# Reading an antibody interface with a nucleotidyltransferase domain

The target is a polymerase beta nucleotidyltransferase domain-containing protein from Eubacteriales, possibly just one domain of it. The binder, an antibody Fv, sits on a hydrophobic patch of helices and strands bordered by polar loops.

Target sequence: MSEQIYSLDEIFAAVLPLLKKYHAERAILFGSYARQEADAASDIDLLVVGGKDFDLTDVLCIAEELHCALGKPVDVYELREINPQSALYDAILAEGVQIA

Starting design: VH: EVQLVESGGGLVQPGGSLRLSCAASGFDILKFEMNWVRQAPGKGLEWVGEIEPLILNSTTHYAESVKGRFTISRDDSKNSLYLQMNSLKTEDTAVYYCARLNEEYSGGNLPKLGLDPWGQGTTVTVSS VL: DIVMTQTPLSLSVTPGQPASISCKSSQSLLDGDGINYLNWVLQKPGQSPQRLIYEASNRDSGVPDRFSGSGSGTDFTLKISRVEAEDVGVYYCMQDYDLITFGQGTKLEIK

The two are predicted to dock like this:
């Protein structure tokens, strides 16, 4: 596991090619990285906004490729999977930072 | 129960302005894509424009026939959608509906369910 | 813009007889997950439009099972197995794959 605390630019650089590869439209960072409270143990939390050409099962592929590239777990969600009445949705709405 | 209620329609002269309102109840308007659709007398439905949910930065898109003249906005504190119409033309005479692009979470299924609900409509007449 | 073409534009049907409406899109409405972004909307006389069918084949709550939607990609059909007097109105196909567009509408009347 990497002990590195990544910058937004480093996360963006890892994410951008995967958005192109999997035909996703946007990426929104949330959680401790978006709050600027991340430490070495923090996971990276990412919301992907897919699109009509996006296969929802590719969320798992994106998470795995990012884990390999960054050396730490990346939790990846797609917007259509998130209940708009959930606490997760509200957290993303309050703290999300669009990185791509 | 979810509901949309339009208001603000009326008679206006060409070149005039009018603001339509759409009050939402039973759901949080900022969490959904909202749309304006119009219907000229004796004609079919025509999409006017949309505003994306706040999580997608409230981005707006418009039909070419109204681009540059109409502006969609919303007010979170009033749970309301607005259509500001400027430089009105006789061709803008129609019943104007607001409608929610319905995205209902269903146990991990995709939440895309078309337009529901629709409001009752408000009539705009542009005539000299 | 995605062009939606309905046929026929008008139907006159004897009560109890079937009706069929075709809708064709200028491009595929099928996404990467196998979902067709095709909807059917009904506007009864003097009323607001209402959702009838979503995702090409799913009936909205309260829609009788005599209504069925089928098709995929660019070709879609709405069928009413036995038309009743309450079915009169204008039927629109609508895509929400991209910026929303509607077909011209099909007016259903009772003979």
């Amino acid at each position: 596991m990497s002990e590195q605390i990544y910058s937004l630019d480093e996360i963006f650089a890892a994410v951008l090619p995967l958005l192109k590869k999997y035909h996703a439209e946007r990426a929104i960072l949330f959680g401790s990285y978006a709050r600027q409270e991340a430490d070495a143990a923090s996971d990276i939390d990412l919301l992907v906004v897919g699109g009509k050409d996006f296969d929802l099962t590719d969320v798992l592929c994106i998470a795995e490729e990012l884990h390999c590239a960054l050396g730490k777990p990346v939790d990846v969600y797609e917007l259509r999977e998130i209940n708009p009445q959930s606490a997760l949705y509200d957290a993303i709405l309050a703290e999300g930072v669009q990185i791509a | 129960e979810v509901q949309l209620v339009e208001s603000g329609g009326g008679l206006v002269q060409p070149g005039g302005s009018l603001r339509l309102s759409c009050a939402a109840s039973g759901f949080d308007i900022l969490k959904f894509e909202m749309n304006w659709v119009r219907q000229a007398p004796g004609k079919g439905l025509e999409w006017v424009g949309e505003i994306e949910p706040l999580i997608l930065n409230s981005t707006t898109h418009y039909a070419e026939s109204v681009k540059g003249r109409f502006t969609i906005s919303r007010d979170d504190s009033k749970n309301s959608l607005y259509l500001q119409m400027n430089s009105l033309k006789t061709e803008d005479t129609a019943v104007y509906y607001c409608a929610r692009l319905n995205e209902e979470y269903s146990g991990g299924n995709l939440p895309k369910l078309g337009l529901d609900p629709w409001g009752q409509g408000t009539t705009v007449t542009v005539s000299s | 813009d995605i062009v939606m073409t309905q046929t026929p534009l008008s139907l006159s049907v004897t009560p109890g007889q079937p009706a069929s409406i075709s809708c064709k899109s200028s491009q595929s409405l099928l996404d990467g997950d196998g979902i067709n972004y095709l909807n059917w909307v009904l506007q009864k006389p003097g009323q607001s439009p209402q959702r009838l069918i979503y995702e090409a084949s799913n009936r909205d709550s309260g829609v009788p099972d005599r209504f069925s939607g089928s098709g995929s990609g660019t070709d879609f059909t709405l069928k009413i197995s036995r038309v009743e007097a309450e079915d009169v109105g204008v039927y629109y196909c609508m895509q929400d794959y991209d910026l929303i567009t509607f077909g011209q509408g099909t007016k259903l009347e009772i003979k």

The target's patch comprises Ile28, Leu47, Val49, Leu79, Tyr89, Ile92 and Leu93. The site also includes Arg26, Asp90, the Lys52 to Asp55 loop with neighbouring Leu56, and the stretch from Arg80 to Gln85.

HC and LC mark the binder's heavy and light chains, each numbered sequentially; residues without a chain label belong to the target. All structures and outcomes here come from computational prediction, not measurement. Each mutant is made from, and compared with, the best design so far, called the incumbent.

## HC Leu56Asn

HC Leu56, in CDR-H2, rests against Arg26, Val49 and Leu79, and its backbone hydrogen-bonds to Arg26. The asparagine mutant ranks far lower. It has no reliably modelled position, but a polar amide probably suits these hydrophobic neighbours poorly.

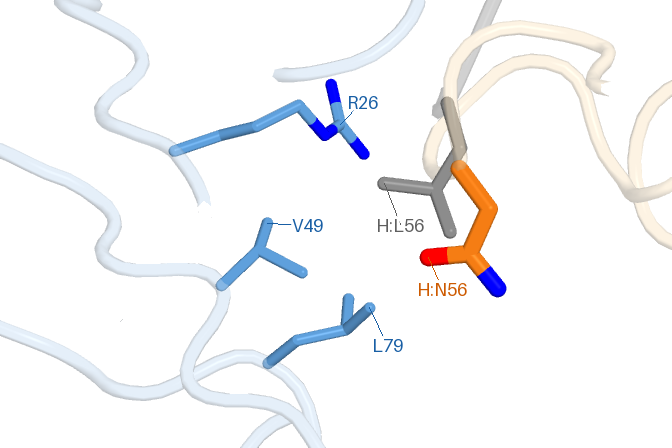
HC Leu56Asn, with the old side chain gray, the new one orange, and target Arg26, Val49 and Leu79 blue. Here and below, any dashes link polar atoms that lie close in one sampled model; the text follows the consensus of the predictions, so the two can differ.

## LC Tyr97Gln

LC Tyr97, in CDR-L3, lies against Lys52, bonds to it through its own backbone and hydrogen-bonds to Asp53. With glutamine, predicted binding is about the same. Only the packing on Lys52 remains, suggesting that the ring and hydrogen bonds are dispensable.

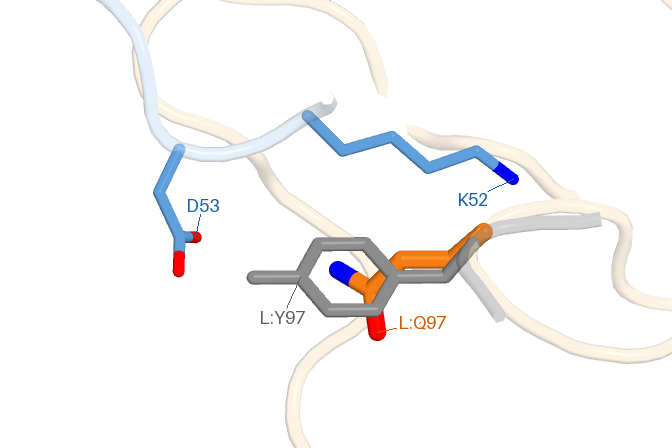
LC Tyr97Gln beside target Lys52 and Asp53.

## HC Ile55Leu

HC Ile55, in CDR-H2, nestles among Leu79, Tyr89, Ile92 and Leu93. Predicted affinity is higher with leucine, and this mutant becomes the incumbent. The side chain trades Leu79 for Ile28 and keeps its other partners. Branching one carbon farther from the backbone probably fits the patch better.

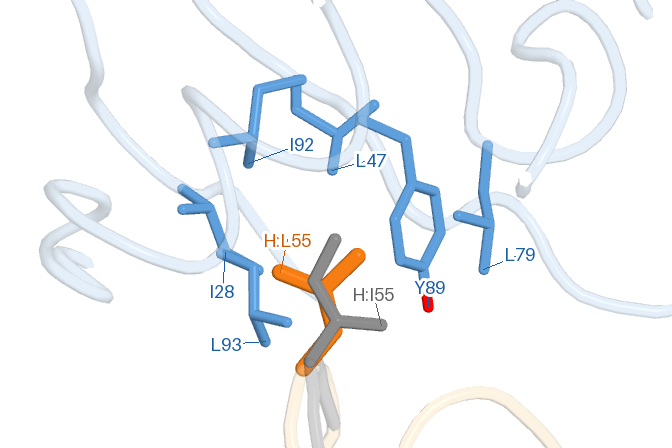
HC Ile55Leu among target Ile28, Leu47, Leu79, Tyr89, Ile92 and Leu93.

## HC Pro53Lys

HC Pro53, in CDR-H2, only grazes Tyr89. Lysine makes predicted binding far weaker. It too just brushes Tyr89, but the antibody shifts: CDR-H3 gains contacts around Arg80, while HC Glu52 and HC Leu56 lose their bonds to Arg26 and HC Leu55 leaves Ile28. Proline's rigidity likely holds CDR-H2 in shape.

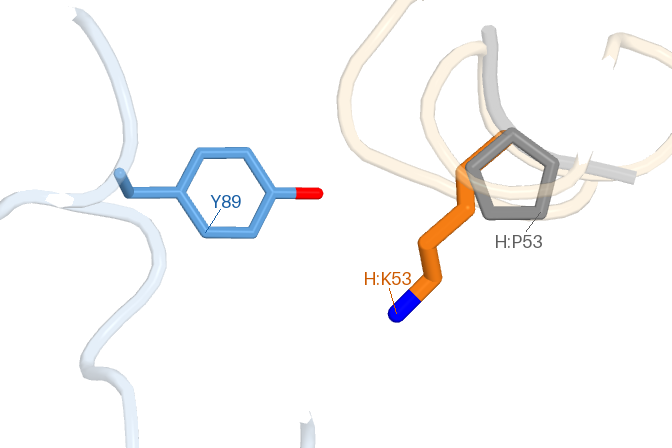
HC Pro53Lys near target Tyr89.

## HC Leu55Phe

HC Leu55 touches Ile28, Tyr89, Ile92 and Leu93. With phenylalanine, the design ranks far lower. No dependable arrangement of the complex emerges, so contacts cannot explain the drop; the rigid ring may be too bulky for a space that accepts leucine and isoleucine.

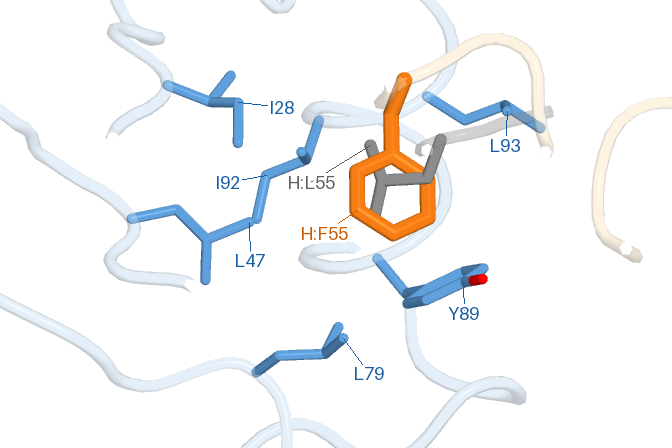
HC Leu55Phe among target Ile28, Leu47, Leu79, Tyr89, Ile92 and Leu93.

## LC Asp33Trp

LC Asp33, in CDR-L1, forms a salt bridge with Arg80, touches target Leu56 and hydrogen-bonds to its backbone, but lies near the similarly charged Asp55. Tryptophan leaves predicted affinity essentially unchanged. It leans on target Leu56 and Arg80 and bonds to the Phe54 backbone, while HC Tyr105 gains a bond to the Glu81 backbone. These gains and the relief of repulsion may merely offset the lost bonds.

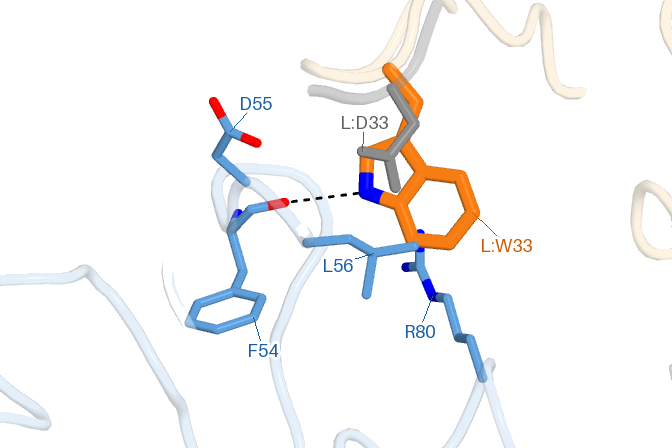
LC Asp33Trp with target Phe54, Asp55, Leu56 and Arg80.

## LC Gly32Ala

LC Gly32, in CDR-L1, shares a backbone-to-backbone hydrogen bond with Lys52. Predicted binding is stronger with alanine, which joins HC Leu55 in the incumbent. The bond persists, and the residue now meets Asp53, Phe54 and Asp55. Its methyl group plausibly fills a small gap and steadies the loop.

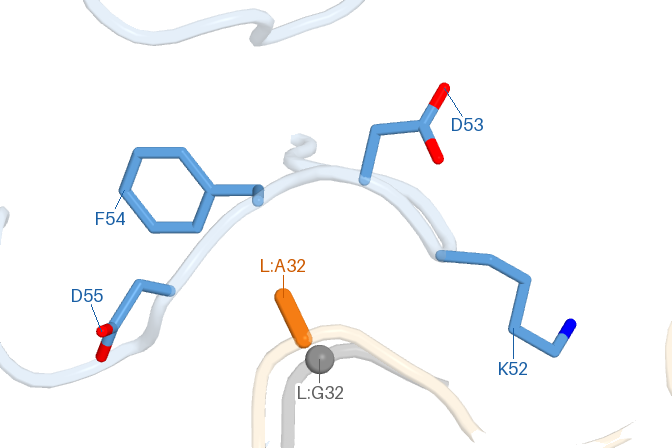
LC Gly32Ala beside target Lys52, Asp53, Phe54 and Asp55.

## HC Leu56Gln

HC Leu56 still contacts Arg26, Val49 and Leu79. Glutamine gives far lower predicted affinity. It retains only Leu79, and the antibody moves, adding contacts for HC Lys31 and HC Leu55 but separating LC Asp31 from Lys52 and Arg80. Like asparagine, this amide seems a poor substitute for hydrophobic packing.

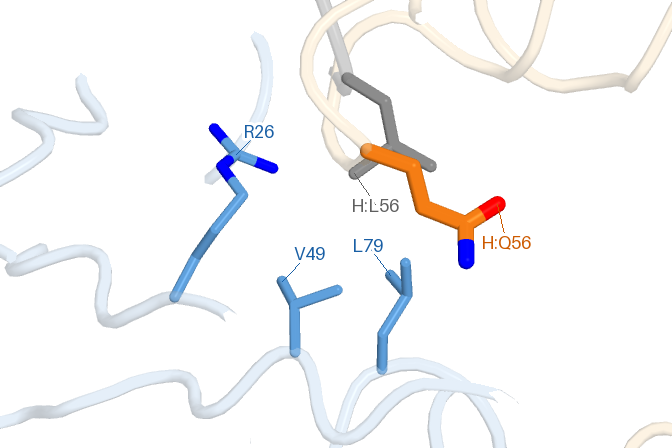
HC Leu56Gln with target Arg26, Val49 and Leu79.

## LC Asp33Asn

LC Asp33 pairs with Arg80, bonds to the backbone of target Leu56, and presses against both that residue and the negative Asp55. The asparagine mutant ranks higher and becomes the incumbent. It gives up the salt bridge, keeps the packing and bonds to the backbones of both Phe54 and Leu56. HC Tyr105 also trades Glu81 for target Leu56 and Arg80. Tryptophan removes the charge without benefit, so the advantage likely lies in combining neutrality with a compact hydrogen-bonding shape.

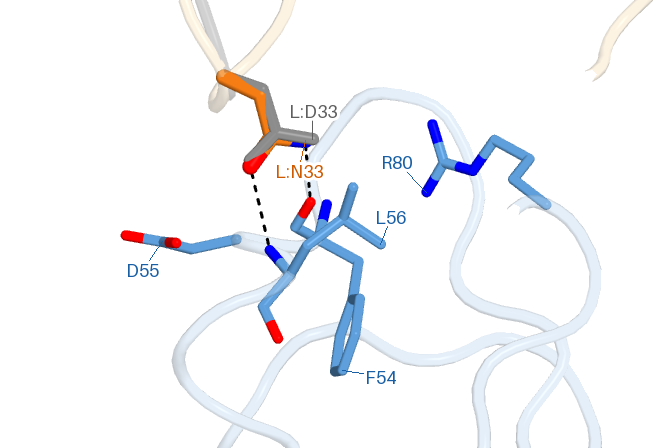
LC Asp33Asn with target Phe54, Asp55, Leu56 and Arg80.

## LC Asp31Gly

In this incumbent, LC Asp31 of CDR-L1 rests against Lys52. Predicted binding is weaker with glycine. It scarcely reaches Lys52, and although LC Tyr97 gains a bond to Asp53, the heavy chain loses packing on target Pro84 and Leu56. A more flexible loop may unsettle the wider interface.

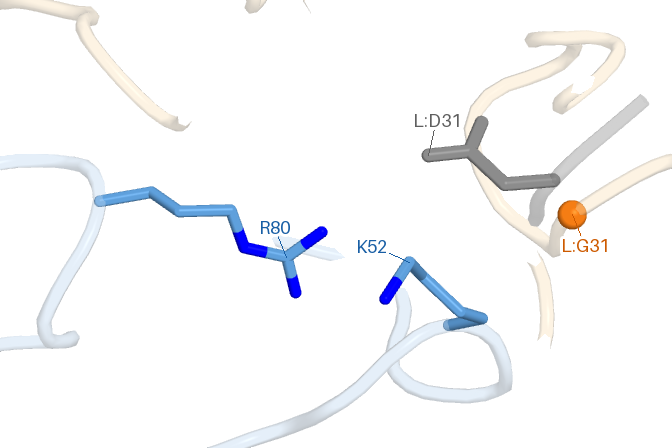
LC Asp31Gly near target Lys52 and Arg80.

## HC Leu54Tyr

HC Leu54, in CDR-H2, touches Leu93. The tyrosine mutant ranks about level with the incumbent, which stays. The ring keeps that contact and HC Leu30 also reaches Leu93, suggesting room for extra bulk but little reward.

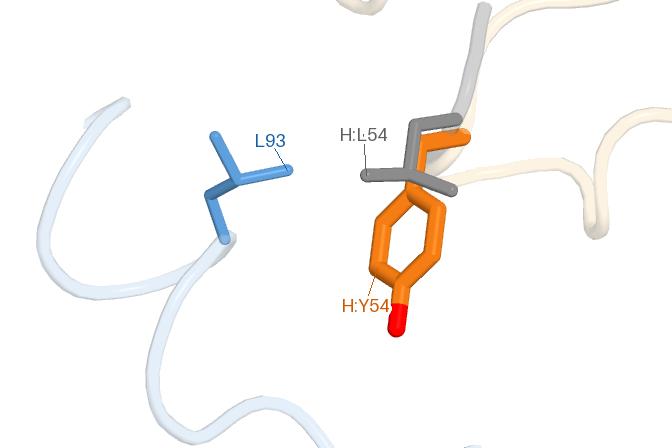
HC Leu54Tyr beside target Leu93.

## HC Leu110Lys

HC Leu110, in CDR-H3, now lies against Asn83. Predicted affinity hardly changes with lysine. The new side chain finds no lasting partner, so the leucine contact probably contributes little.

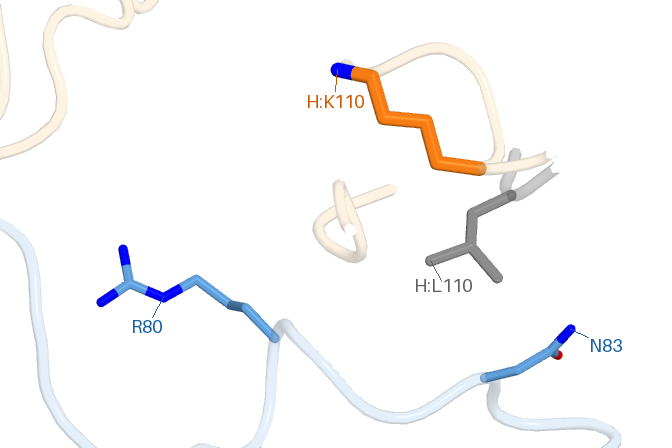
HC Leu110Lys near target Arg80 and Asn83.

## HC Leu110Val

This mutation shortens the same leucine, whose partner is Asn83. Predicted binding stays much the same. Valine makes no persistent target contact, again suggesting a tolerant position.

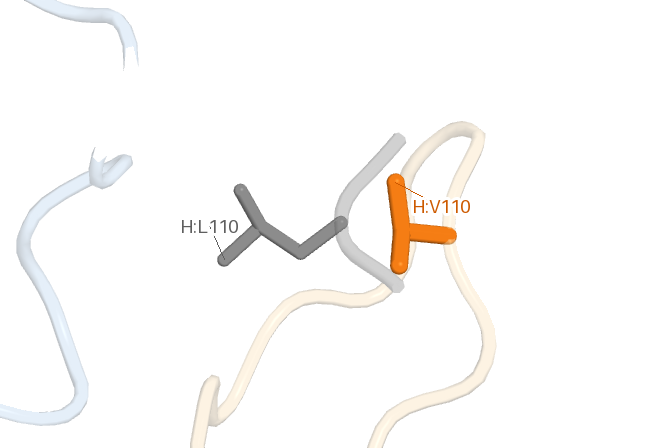
HC Leu110Val, with the old binder overlaid on the new pose and no target residue near enough to draw.

## HC Glu103Met

HC Glu103, in CDR-H3, only skims Lys52 and Arg80. With methionine, the design ranks about the same. The new side chain settles against Leu79 and Arg80, but HC Glu104 leaves Pro84, and HC Tyr105 loses target Leu56 and its backbone bond with Arg80. Gains and losses apparently cancel.

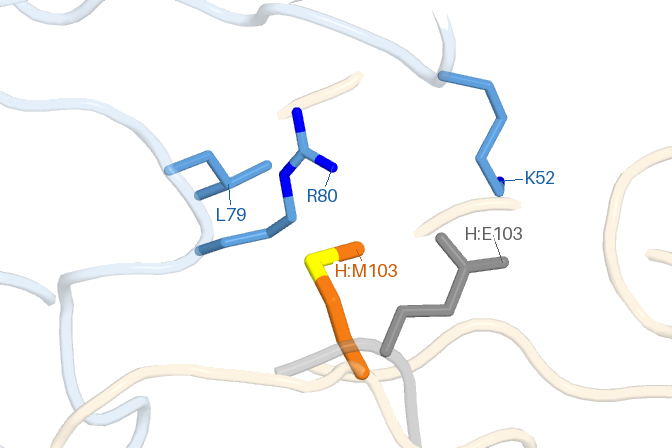
HC Glu103Met with target Lys52, Leu79 and Arg80.

## HC Leu56Asp

HC Leu56 packs against Arg26, Val49 and Leu79, with its backbone bonded to Arg26. Predicted affinity is lower with aspartate. It forms a salt bridge to Arg26 as HC Glu52 loses its own, and sits near the negative Glu25. Lost hydrophobic packing and charge repulsion probably outweigh the contacts gained elsewhere with Leu93 and Arg26.

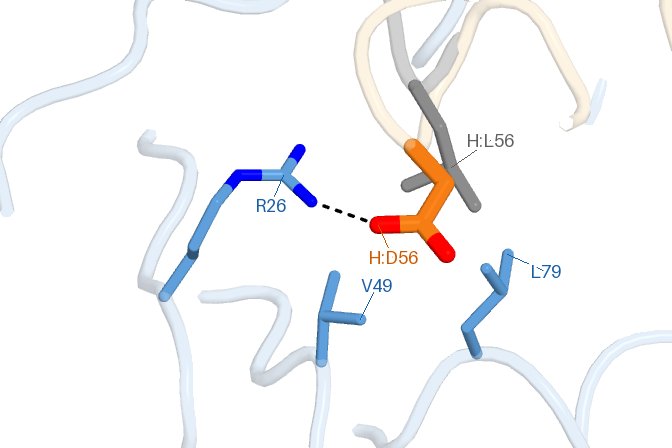
HC Leu56Asp with target Arg26, Val49 and Leu79.

## LC Ala32Asn

LC Ala32 touches Asp53 and keeps its backbone bond with Lys52. The asparagine mutant ranks lower. It still touches Asp53 and bonds to that residue's backbone, but the Lys52 bond disappears. The larger side chain may prevent the two backbones from pairing closely.

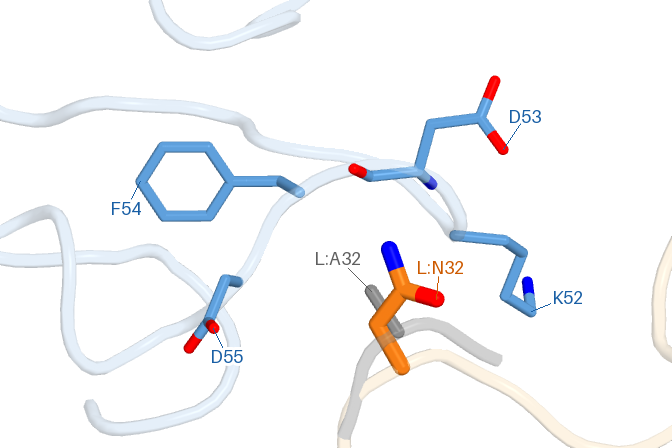
LC Ala32Asn beside target Lys52, Asp53, Phe54 and Asp55.

## HC Ile55Leu, LC Gly32Ala and LC Asp33Asn together

The best design carries only these three mutations. It ranks far higher than the start, and its interface is predicted with confidence.

Final design: VH: EVQLVESGGGLVQPGGSLRLSCAASGFDILKFEMNWVRQAPGKGLEWVGEIEPLLLNSTTHYAESVKGRFTISRDDSKNSLYLQMNSLKTEDTAVYYCARLNEEYSGGNLPKLGLDPWGQGTTVTVSS VL: DIVMTQTPLSLSVTPGQPASISCKSSQSLLDANGINYLNWVLQKPGQSPQRLIYEASNRDSGVPDRFSGSGSGTDFTLKISRVEAEDVGVYYCMQDYDLITFGQGTKLEIK

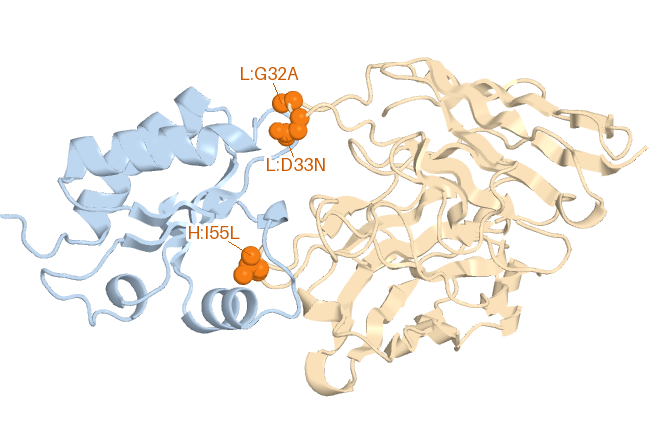
The whole final complex, with the target pale blue, the binder pale orange and side chains that differ from the start as orange spheres.

## What this target wants

On the hydrophobic patch, the predictions favor aliphatic side chains from CDR-H2: HC Leu55 against Ile28, Leu79, Ile92 and Leu93, and HC Leu56 against Arg26, Val49 and Leu79, with HC Pro53 probably shaping the loop. Modelled salt bridges from HC Lys31 to Asp90 and HC Glu52 to Arg26 flank them, though neither is tested directly.

Along the Lys52 to Asp55 loop, the predictions favor compact, neutral residues that preserve hydrogen bonds to the target backbone, namely LC Ala32 and LC Asn33, with LC Asp31 kept against Lys52. HC positions 54, 103 and 110 and LC position 97 accept the replacements tried without improvement.

For strong predicted binding, avoid polar or charged residues at HC 56, phenylalanine at HC 55, lysine at HC 53, glycine at LC 31 and asparagine at LC 32.